The target is the MGS-like domain of the carbamoyl phosphate synthase large chain from Lachnoclostridium phytofermentans.

Target sequence: INLPKHKKMILTVKDADKLEAVSVGRRFKALGYEIYATRSTARVLKENGVDAIPVQKVDGESPTILDLLLGHEIDLVVDTPTQGRDKSRDGFVIRRMSIETGVTCLTSLDTANALLTSLENVADGELSLIDIARI

Starting minibinder sequence: DNKKLKKKLYKILLKIFLDFIKKQQEKEYELYKYFEGEGFSEDDFIEIENYFEKPEEFFVKIVYPILDEIEKIQ

Modelled complex:
């Protein structure tokens, strides 16, 4: 499995997860990731001192999340969807496109935290996900 | 040196983690293609997605105890 070497990620979470997403975002920033986030997620991140580039999911001002995925610029997607009938079609499209483009897509912050713990303990500023895959 | 051992164990766990997620995504993609071929709409896929087991959450429940044990290595 090859991950692109861009250290760029998408972070978009449901309202209930927005405060925990601050912790997740801060940890990824410390590992050197550039974060693209949907507008409401980006607002919460910025309000809490975590830099994030606000983007739209599918339609709107370029680049959208879909554009970034299709351009193979994204290493990781963290997308916690709203459950039930409120689940958006744009969120579904993003999750499906992540799968189709081969980008790892995590759908819970528990999973993201497990990944972060592992990355933080192998990363001393010199390793990436691609370097680990070559072991 | 136990620091090198811990780092190697985290690397192995990370690789297993990423491989597991990738395989589950490939399985989900195959299911999407199957249902699309049967004429299911995007609304149908979204509703079906609610009923899929989330393997990442199951994996996290198993993986967190392993992470904790690796952290205890002196």
């Amino acid at each position: 499995i090859n991950l692109p070497k861009h250290k760029k990620m998408i972070l978009t979470v449901k309202d209930a997860d927005k405060l925990e997403a601050v912790s997740v975002g801060r940890r990824f920033k410390a590992l050197g990731y550039e974060i693209y986030a949907t507008r409401s997620t980006a607002r919460v991140l910025k309000e809490n001192g975590v830099d994030a580039i606000p983007v739209q999911k599918v339609d709107g001002e370029s680049p959208t999340i879909l554009d970034l995925l299709l351009g193979h610029e994204i290493d990781l997607v963290v997308d916690t969807p709203t459950q039930g009938r409120d689940k958006s079609r744009d969120g579904f499209v993003i999750r499906r496109m992540s799968i189709e483009t081969g980008v790892t897509c995590l759908t819970s912050l528990d999973t993201a935290n497990a990944l972060l713990t592992s990355l933080e303990n192998v990363a001393d500023g010199e390793l990436s996900l691609i370097d680990i895959a070559r072991i | 040196d136990n620091k090198k051992l811990k780092k190697k164990l985290y690397k192995i766990l990370l690789k297993i983690f990423l491989d597991f997620i990738k395989k589950q995504q490939e399985k989900e993609y195959e299911l999407y293609k199957y249902f699309e071929g049967e004429g299911f709409s995007e609304d149908d896929f979204i509703e079906i997605e609610n009923y899929f087991e989330k393997p990442e959450e199951f994996f996290v429940k198993i993986v967190y105890p392993i992470l904790d044990e690796i952290e205890k290595i002196q």

The structures and binding effects described here may be plausible, but all were computed and none was measured.

Trial 1 introduced D1S/F17M into the binder, and predicted binding was stronger. In helix 1, F17 had rested against target L106, T111 and L115, whereas M17 met A114 and L115. Binder L14 and L18 also gained contact with L115, so the flexible methionine may have let the helix settle better. Position 1 had no steady contact either way, though its effect was not separated. This design became the current lead.

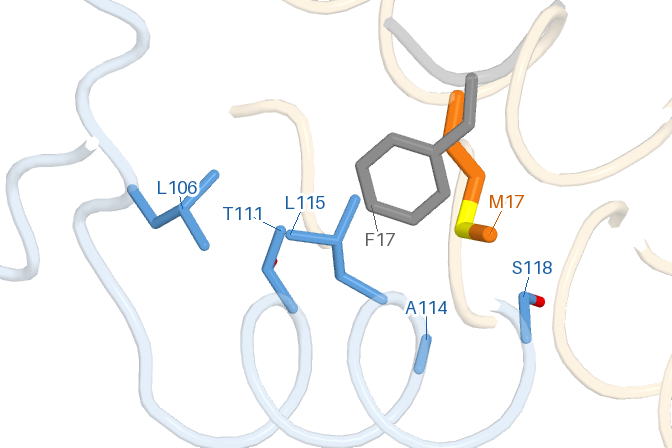
F17M near target L106, T111, A114 and L115, with the old side chain gray, the new one orange and target residues blue. Each close-up shows one of several predicted models, with close polar atoms joined by dashes; only those that persist from model to model count as bonds in the text.

Trial 2 added E42L/F45L in helix 2, and the calculation favored it. Binder position 42 traded a salt bridge to target R89 for nonpolar contact with that residue and still touched F92, as did L45. Binder D43 took up the salt bridge. The leucines probably gave F92 a suitable hydrophobic surround while the arginine kept a partner. Both were carried forward.

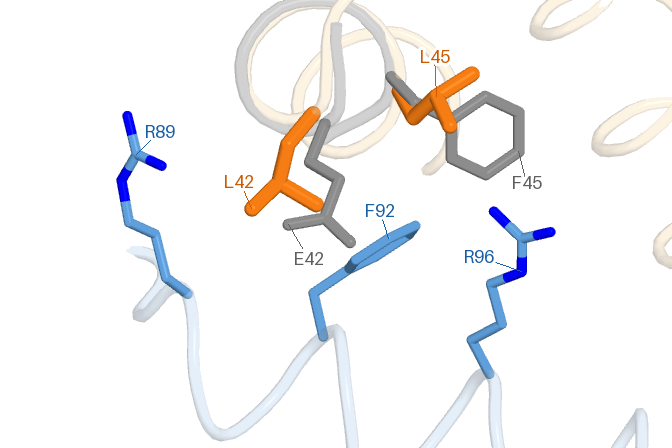
E42L/F45L beside target R89, F92 and R96.

Trial 3, M17F/L67P, was far less likely to bind, by the model. The restored phenylalanine moved from target A114 and L115 back to L106 and T111. In helix 3, P67 lost the leucine's contact with target A114. Proline lacks the backbone NH that a helix needs and may have distorted this one, but either change could have contributed.

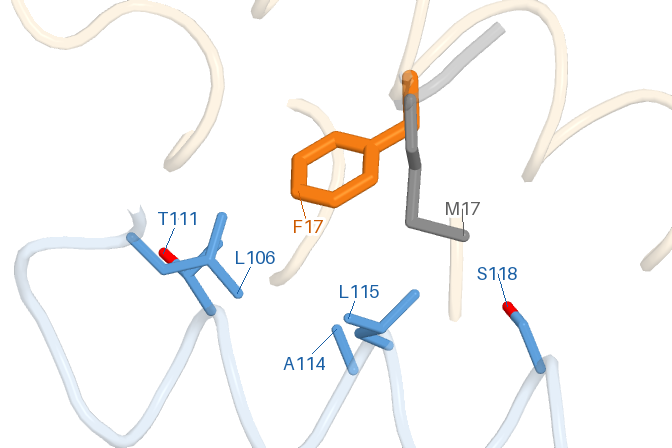
M17F among target L106, T111, A114 and L115.

Trial 4 tested Y10K/V63F, which the calculation strongly disfavored. Binder Y10 had lain against target S118 and N121; lysine hydrogen-bonded to N121 but left S118. F63 reached target A114 and S118, where valine had only grazed A114. The new contacts may not have made up for losing the flat tyrosine ring, or the bulkier F63 may have shifted the helices.

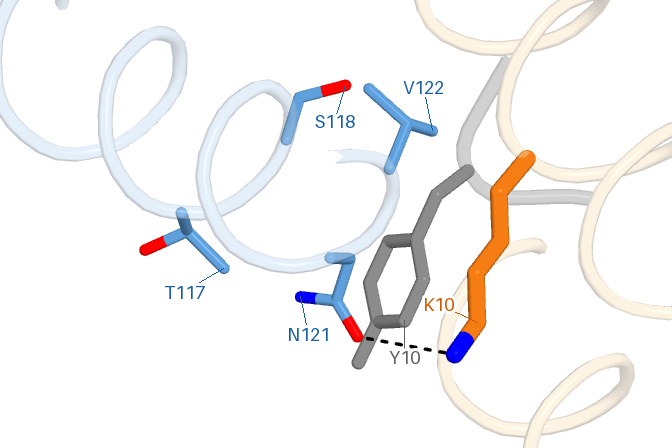
Y10K next to target S118 and N121.

Trial 5 combined L42F/E56L/L67G, and predicted binding weakened. F42 kept target R89 and F92 and added V93. However, L56 gave up the glutamate's hydrogen bond to target S108 for contact with T111, and G67 no longer held A114. The lost polar bond and a helix-loosening glycine plausibly outweighed any benefit from the ring.

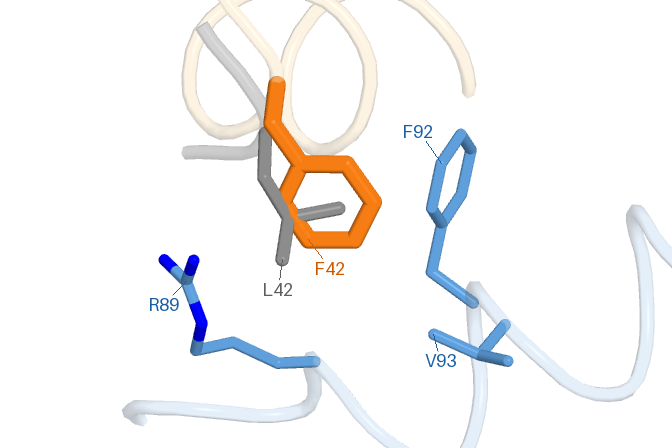
L42F with target R89, F92 and V93.

Trial 6, Q25N/E28L, was predicted to destabilize the complex greatly. The model could not place this variant reliably, so its contacts are unknown. In the current lead, Q25 lay against target I99 and hydrogen-bonded to the backbone of V103 and C105, while E28 only brushed I99. Asparagine, one carbon shorter than glutamine, may have been unable to reach that backbone.

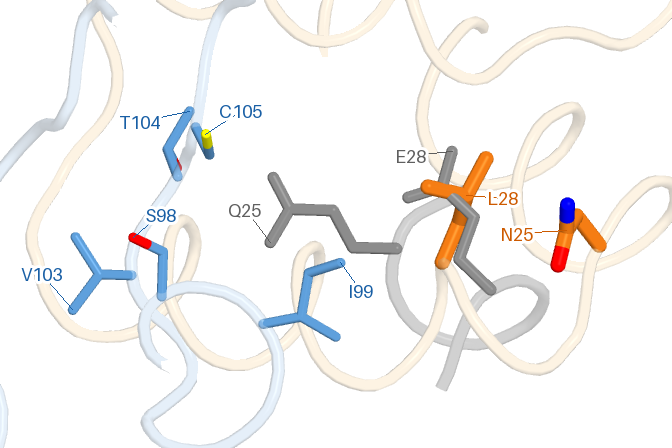
Q25N/E28L laid onto the earlier design's pose, near target I99, V103 and C105.

Trial 7 made Y10M/F59H, and predicted binding was much weaker. M10 kept the tyrosine's partners, target S118 and N121. F59 had covered target T111 and A114, whereas H59 shifted to D110 and T111, hydrogen-bonding to the latter. Binder E56 also lost its bond to target S108. A polar ring may suit this patch poorly, although the loss of the tyrosine could also have mattered.

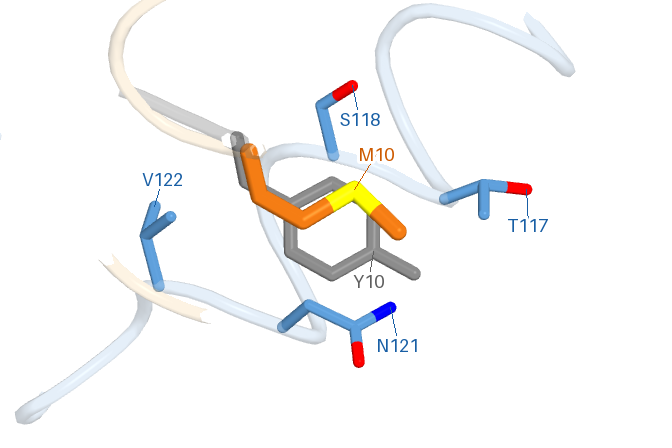
Y10M against target S118 and N121.

Trial 8, Y32K/D43E, was disfavored by the calculation. E43 preserved the salt bridge to target R89. Binder Y32 had spanned target F92 and R96, but lysine retained only F92, and binder Q25 lost its bond to the target V103 backbone. An aromatic ring can lie along an arginine, which a positively charged lysine would tend to avoid.

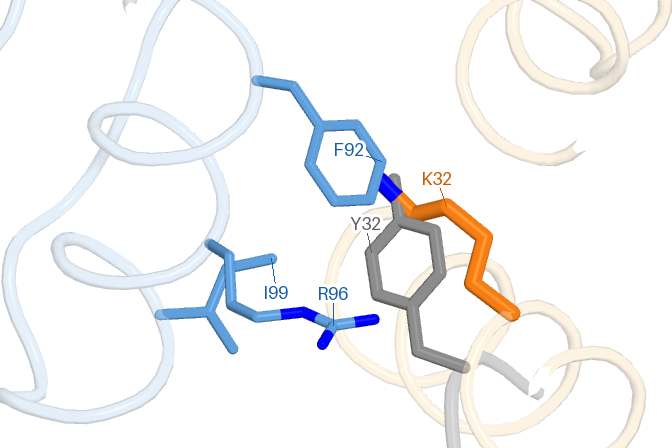
Y32K near target F92 and R96.

With L14A/E49S/F59G in trial 9, the binder was much less likely to bind, by the model. A14 touched target I132 in place of L115, S118 and L119. S49 kept target F92 but lost the salt bridges to K87 and R95, and G59 only skimmed the T111 and A114 patch. All three helices lost side-chain bulk at once, so the cost could not be assigned to one change.

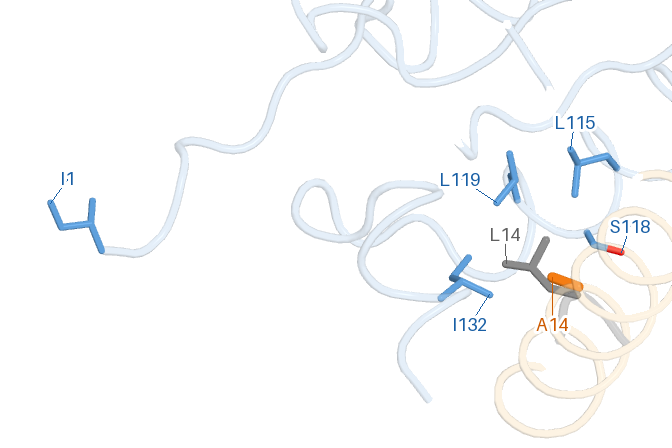
L14A with target L115, S118, L119 and I132.

Trial 10 tried E28R/Y32L and gave weaker predicted binding. R28 found no steady partner, and L32, like the earlier lysine, held target F92 but not R96. Binder E49 and N50 both lost their links to target K87. The result again suggested a role for the tyrosine ring, though adding an arginine near a basic surface may also have hurt.

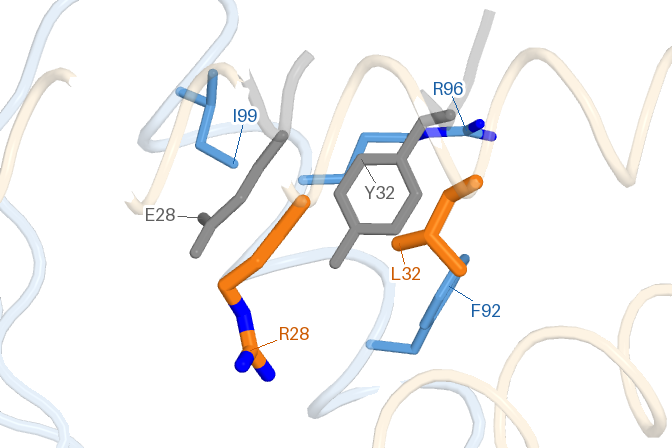
E28R/Y32L near target F92, R96 and I99.

Trial 11 brought K11A/L14A/Y29L into helix 1, and was predicted to stabilize the complex. Both alanines made only faint contact, A11 with target V122 and L127, and A14 with L115 and S118. L29 kept the tyrosine's partners, target I99 and E100, and binder P55 gained T111. These contacts did not clearly explain the gain, though alanine favors helices and may have eased the fit. Evidently L14A, also present in trial 9, was tolerable in this company. The variant became the current lead.

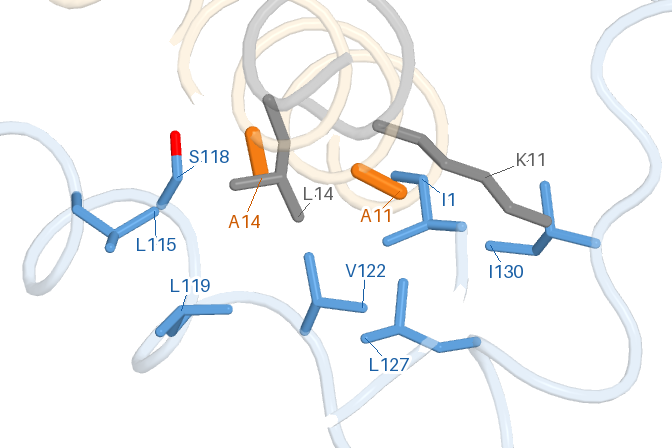
K11A/L14A facing target L115, S118, V122 and L127.

Trial 12, E36L/F59L, left predicted binding about the same. L36 lost the salt bridge to target R96, and L59 touched D110 and T111 instead of T111 and A114. Unless the effects cancelled, that bridge was dispensable and a sizeable aliphatic group could stand in for the ring. Neither change was kept.

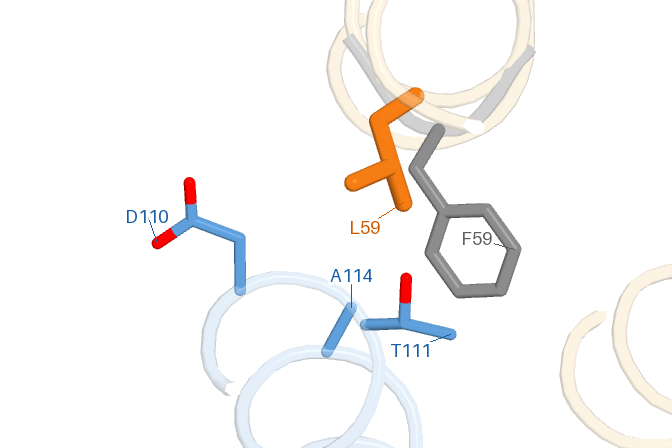
F59L beside target D110, T111 and A114.

Trial 13 applied A11D/D43F/E49D, which made binding less likely, by the model. D11 touched target L129, and F43 lost the salt bridge to R89 without finding another partner. The shorter D49 kept target R95 and F92 but switched from K87 to R85. Rearranged charge pairing and an acid beside a leucine were both possible costs.

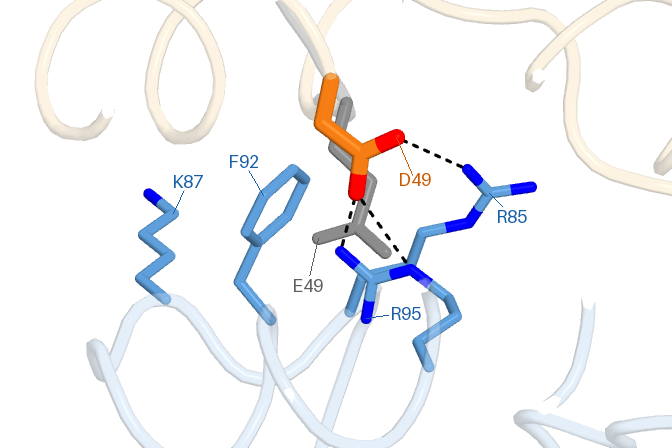
E49D among target R85, K87, F92 and R95.

Trial 14, A14Q/E56H/V63F, was strongly disfavored in the calculation. Q14 gained a hydrogen bond to target S118 and contact with L119, while H56 moved its hydrogen bond from target S108 to T107. F63 had no steady contact this time, and binder M17 lost target L115. Both trials with F63 had fared badly, hinting that its bulk disturbed the helices, though it was never tested alone.

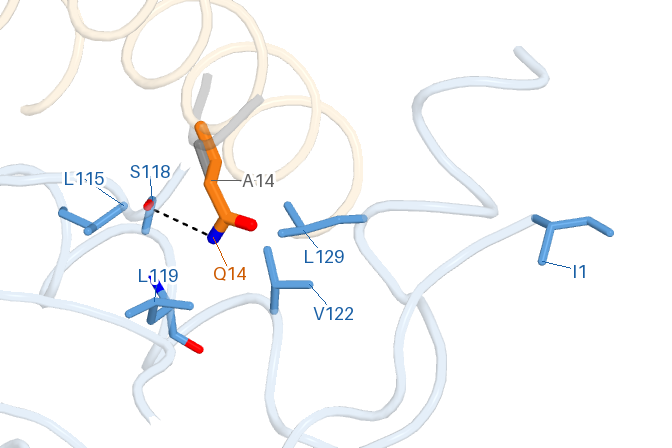
A14Q near target L115, S118 and L119.

In trial 15, E49S/Y64N was predicted to destabilize the complex. S49 again lost the salt bridges to target K87 and R95, although binder E28 picked up R95. Y64 had hydrogen-bonded to the backbone of target D110 and A114, but N64 merely grazed A114. Both replacements were probably too short for the original polar contacts.

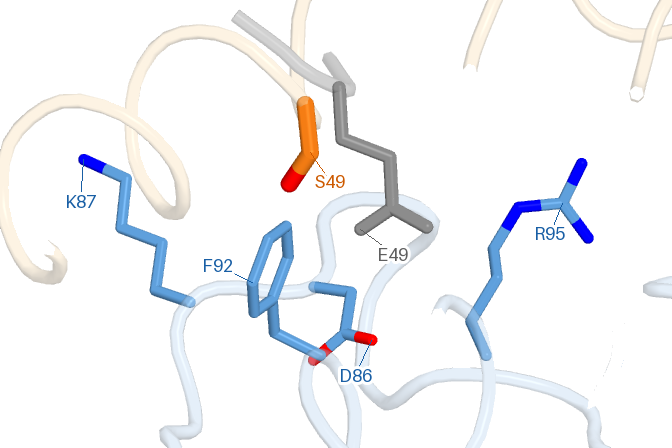
E49S with target K87, F92 and R95.

Trial 16 paired K15I/Q25A, and the calculation disfavored it. Binder K15 had touched target I132, while isoleucine made no steady contact. A25 still met target I99 but could not hydrogen-bond to the backbone of V103 and C105. As in trial 6, the outcome fit a need for the full glutamine side chain.

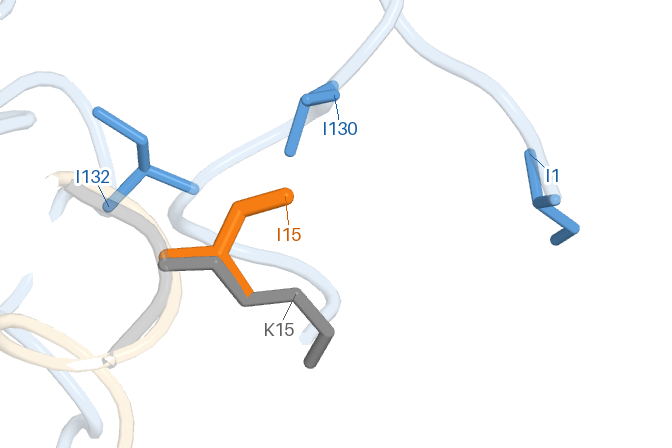
K15I near target I1, I130 and I132.

Trial 17 made K15I/F59G, and predicted binding fell sharply. Here I15 left target I132 for I1, L127 and I130. G59 kept only a faint touch on target T111, and binder P55 and E56 lost their holds on T111 and S108. As in trial 9, glycine probably left a gap and loosened helix 3, although K15I may have shared the cost.

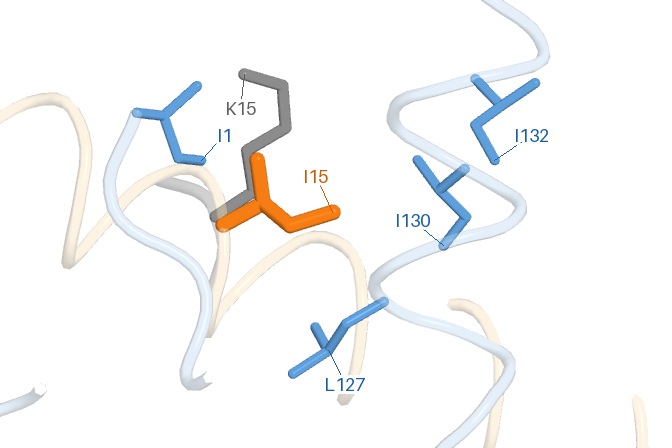
K15I with target I1, L127, I130 and I132.

Trial 18, L13Q/A14F/I46A, was less likely to bind, by the model. Position 13 remained in marginal contact with target S118, and F14 filled in against L115, S118 and L119. A46 retained target F92 but lost K87 and R89. The extra bulk at 14 either did not help or failed to offset the thinner packing at 46.

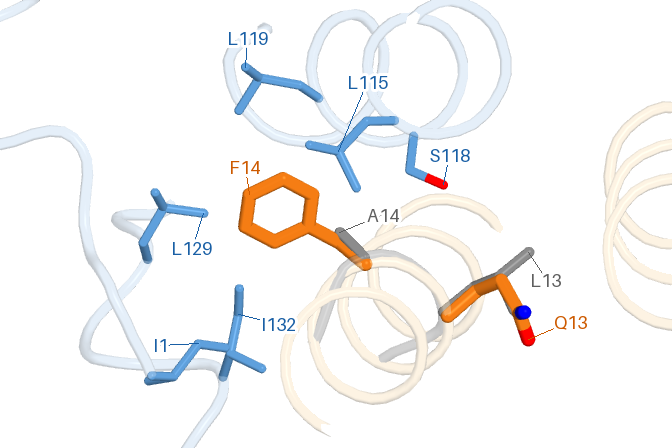
L13Q/A14F near target L115, S118 and L119.

Trial 19 tested L13V/I46V, and the calculation showed no clear preference. V13, like leucine, hardly reached target S118. V46 lost target R89 but kept K87 and F92, suggesting that a branched hydrophobic side chain sufficed there. The current lead was retained.

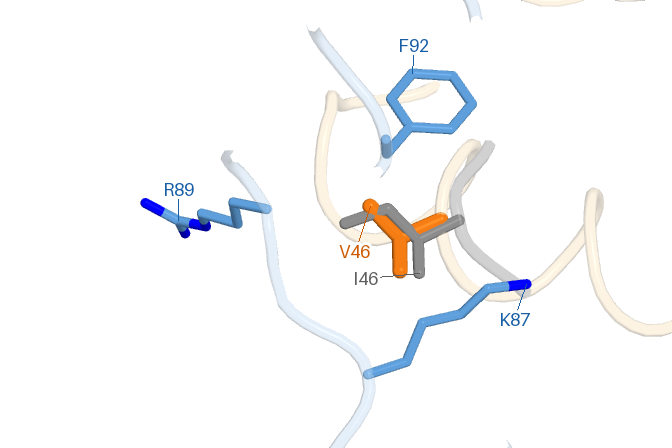
I46V beside target K87, R89 and F92.

The best design overall came from trial 11 and carried D1S/K11A/L14A/F17M/Y29L/E42L/F45L. Its predicted binding was far stronger than that of the starting design, and its interface was modelled with confidence.

Final sequence: SNKKLKKKLYAILAKIMLDFIKKQQEKELELYKYFEGEGFSLDDLIEIENYFEKPEEFFVKIVYPILDEIEKIQ

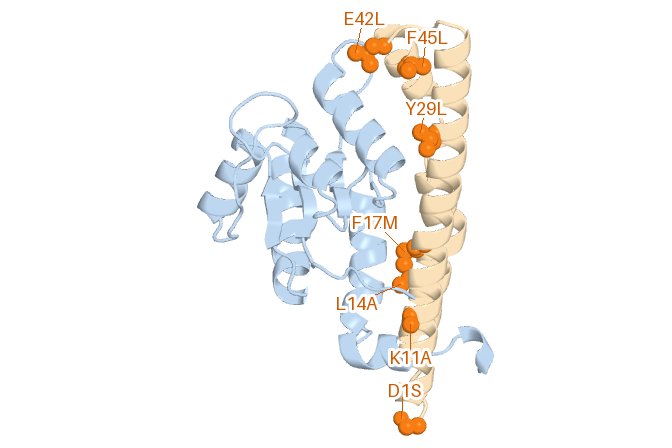
The final complex, with the target pale blue, the binder pale orange and side chains that differ from the start as orange spheres.

For this target, the predictions favor a binder that covers two largely hydrophobic patches and satisfies the polar groups around them, though every preference is inferred from changes made in combination. Around target F92, they favor leucines at binder 42 and 45, isoleucine or valine at 46, and a tyrosine at 32 that also reaches R96. Acids at binder 43 and 49 pair with target R89, K87 and R95, with glutamate preferred at 49. Between the patches, binder Q25 supplies the length and amide to bond with the backbone of target V103 and C105, and leucine at 29 covers I99.

Around target T111, A114 and L115, the predictions favor methionine at binder 17, phenylalanine or leucine at 59, and leucine at 67. At the edges, binder E56 bonds to target S108, Y64 bonds to the backbone of D110 and A114, and Y10 covers S118 and N121. Alanine can serve at binder 11 and 14. The changes to avoid, by these predictions, are glycine or proline at the helix 3 contacts, phenylalanine at 63, isoleucine at 15, shortened side chains at 25, 49 or 64, and added positive charge near the target's arginines.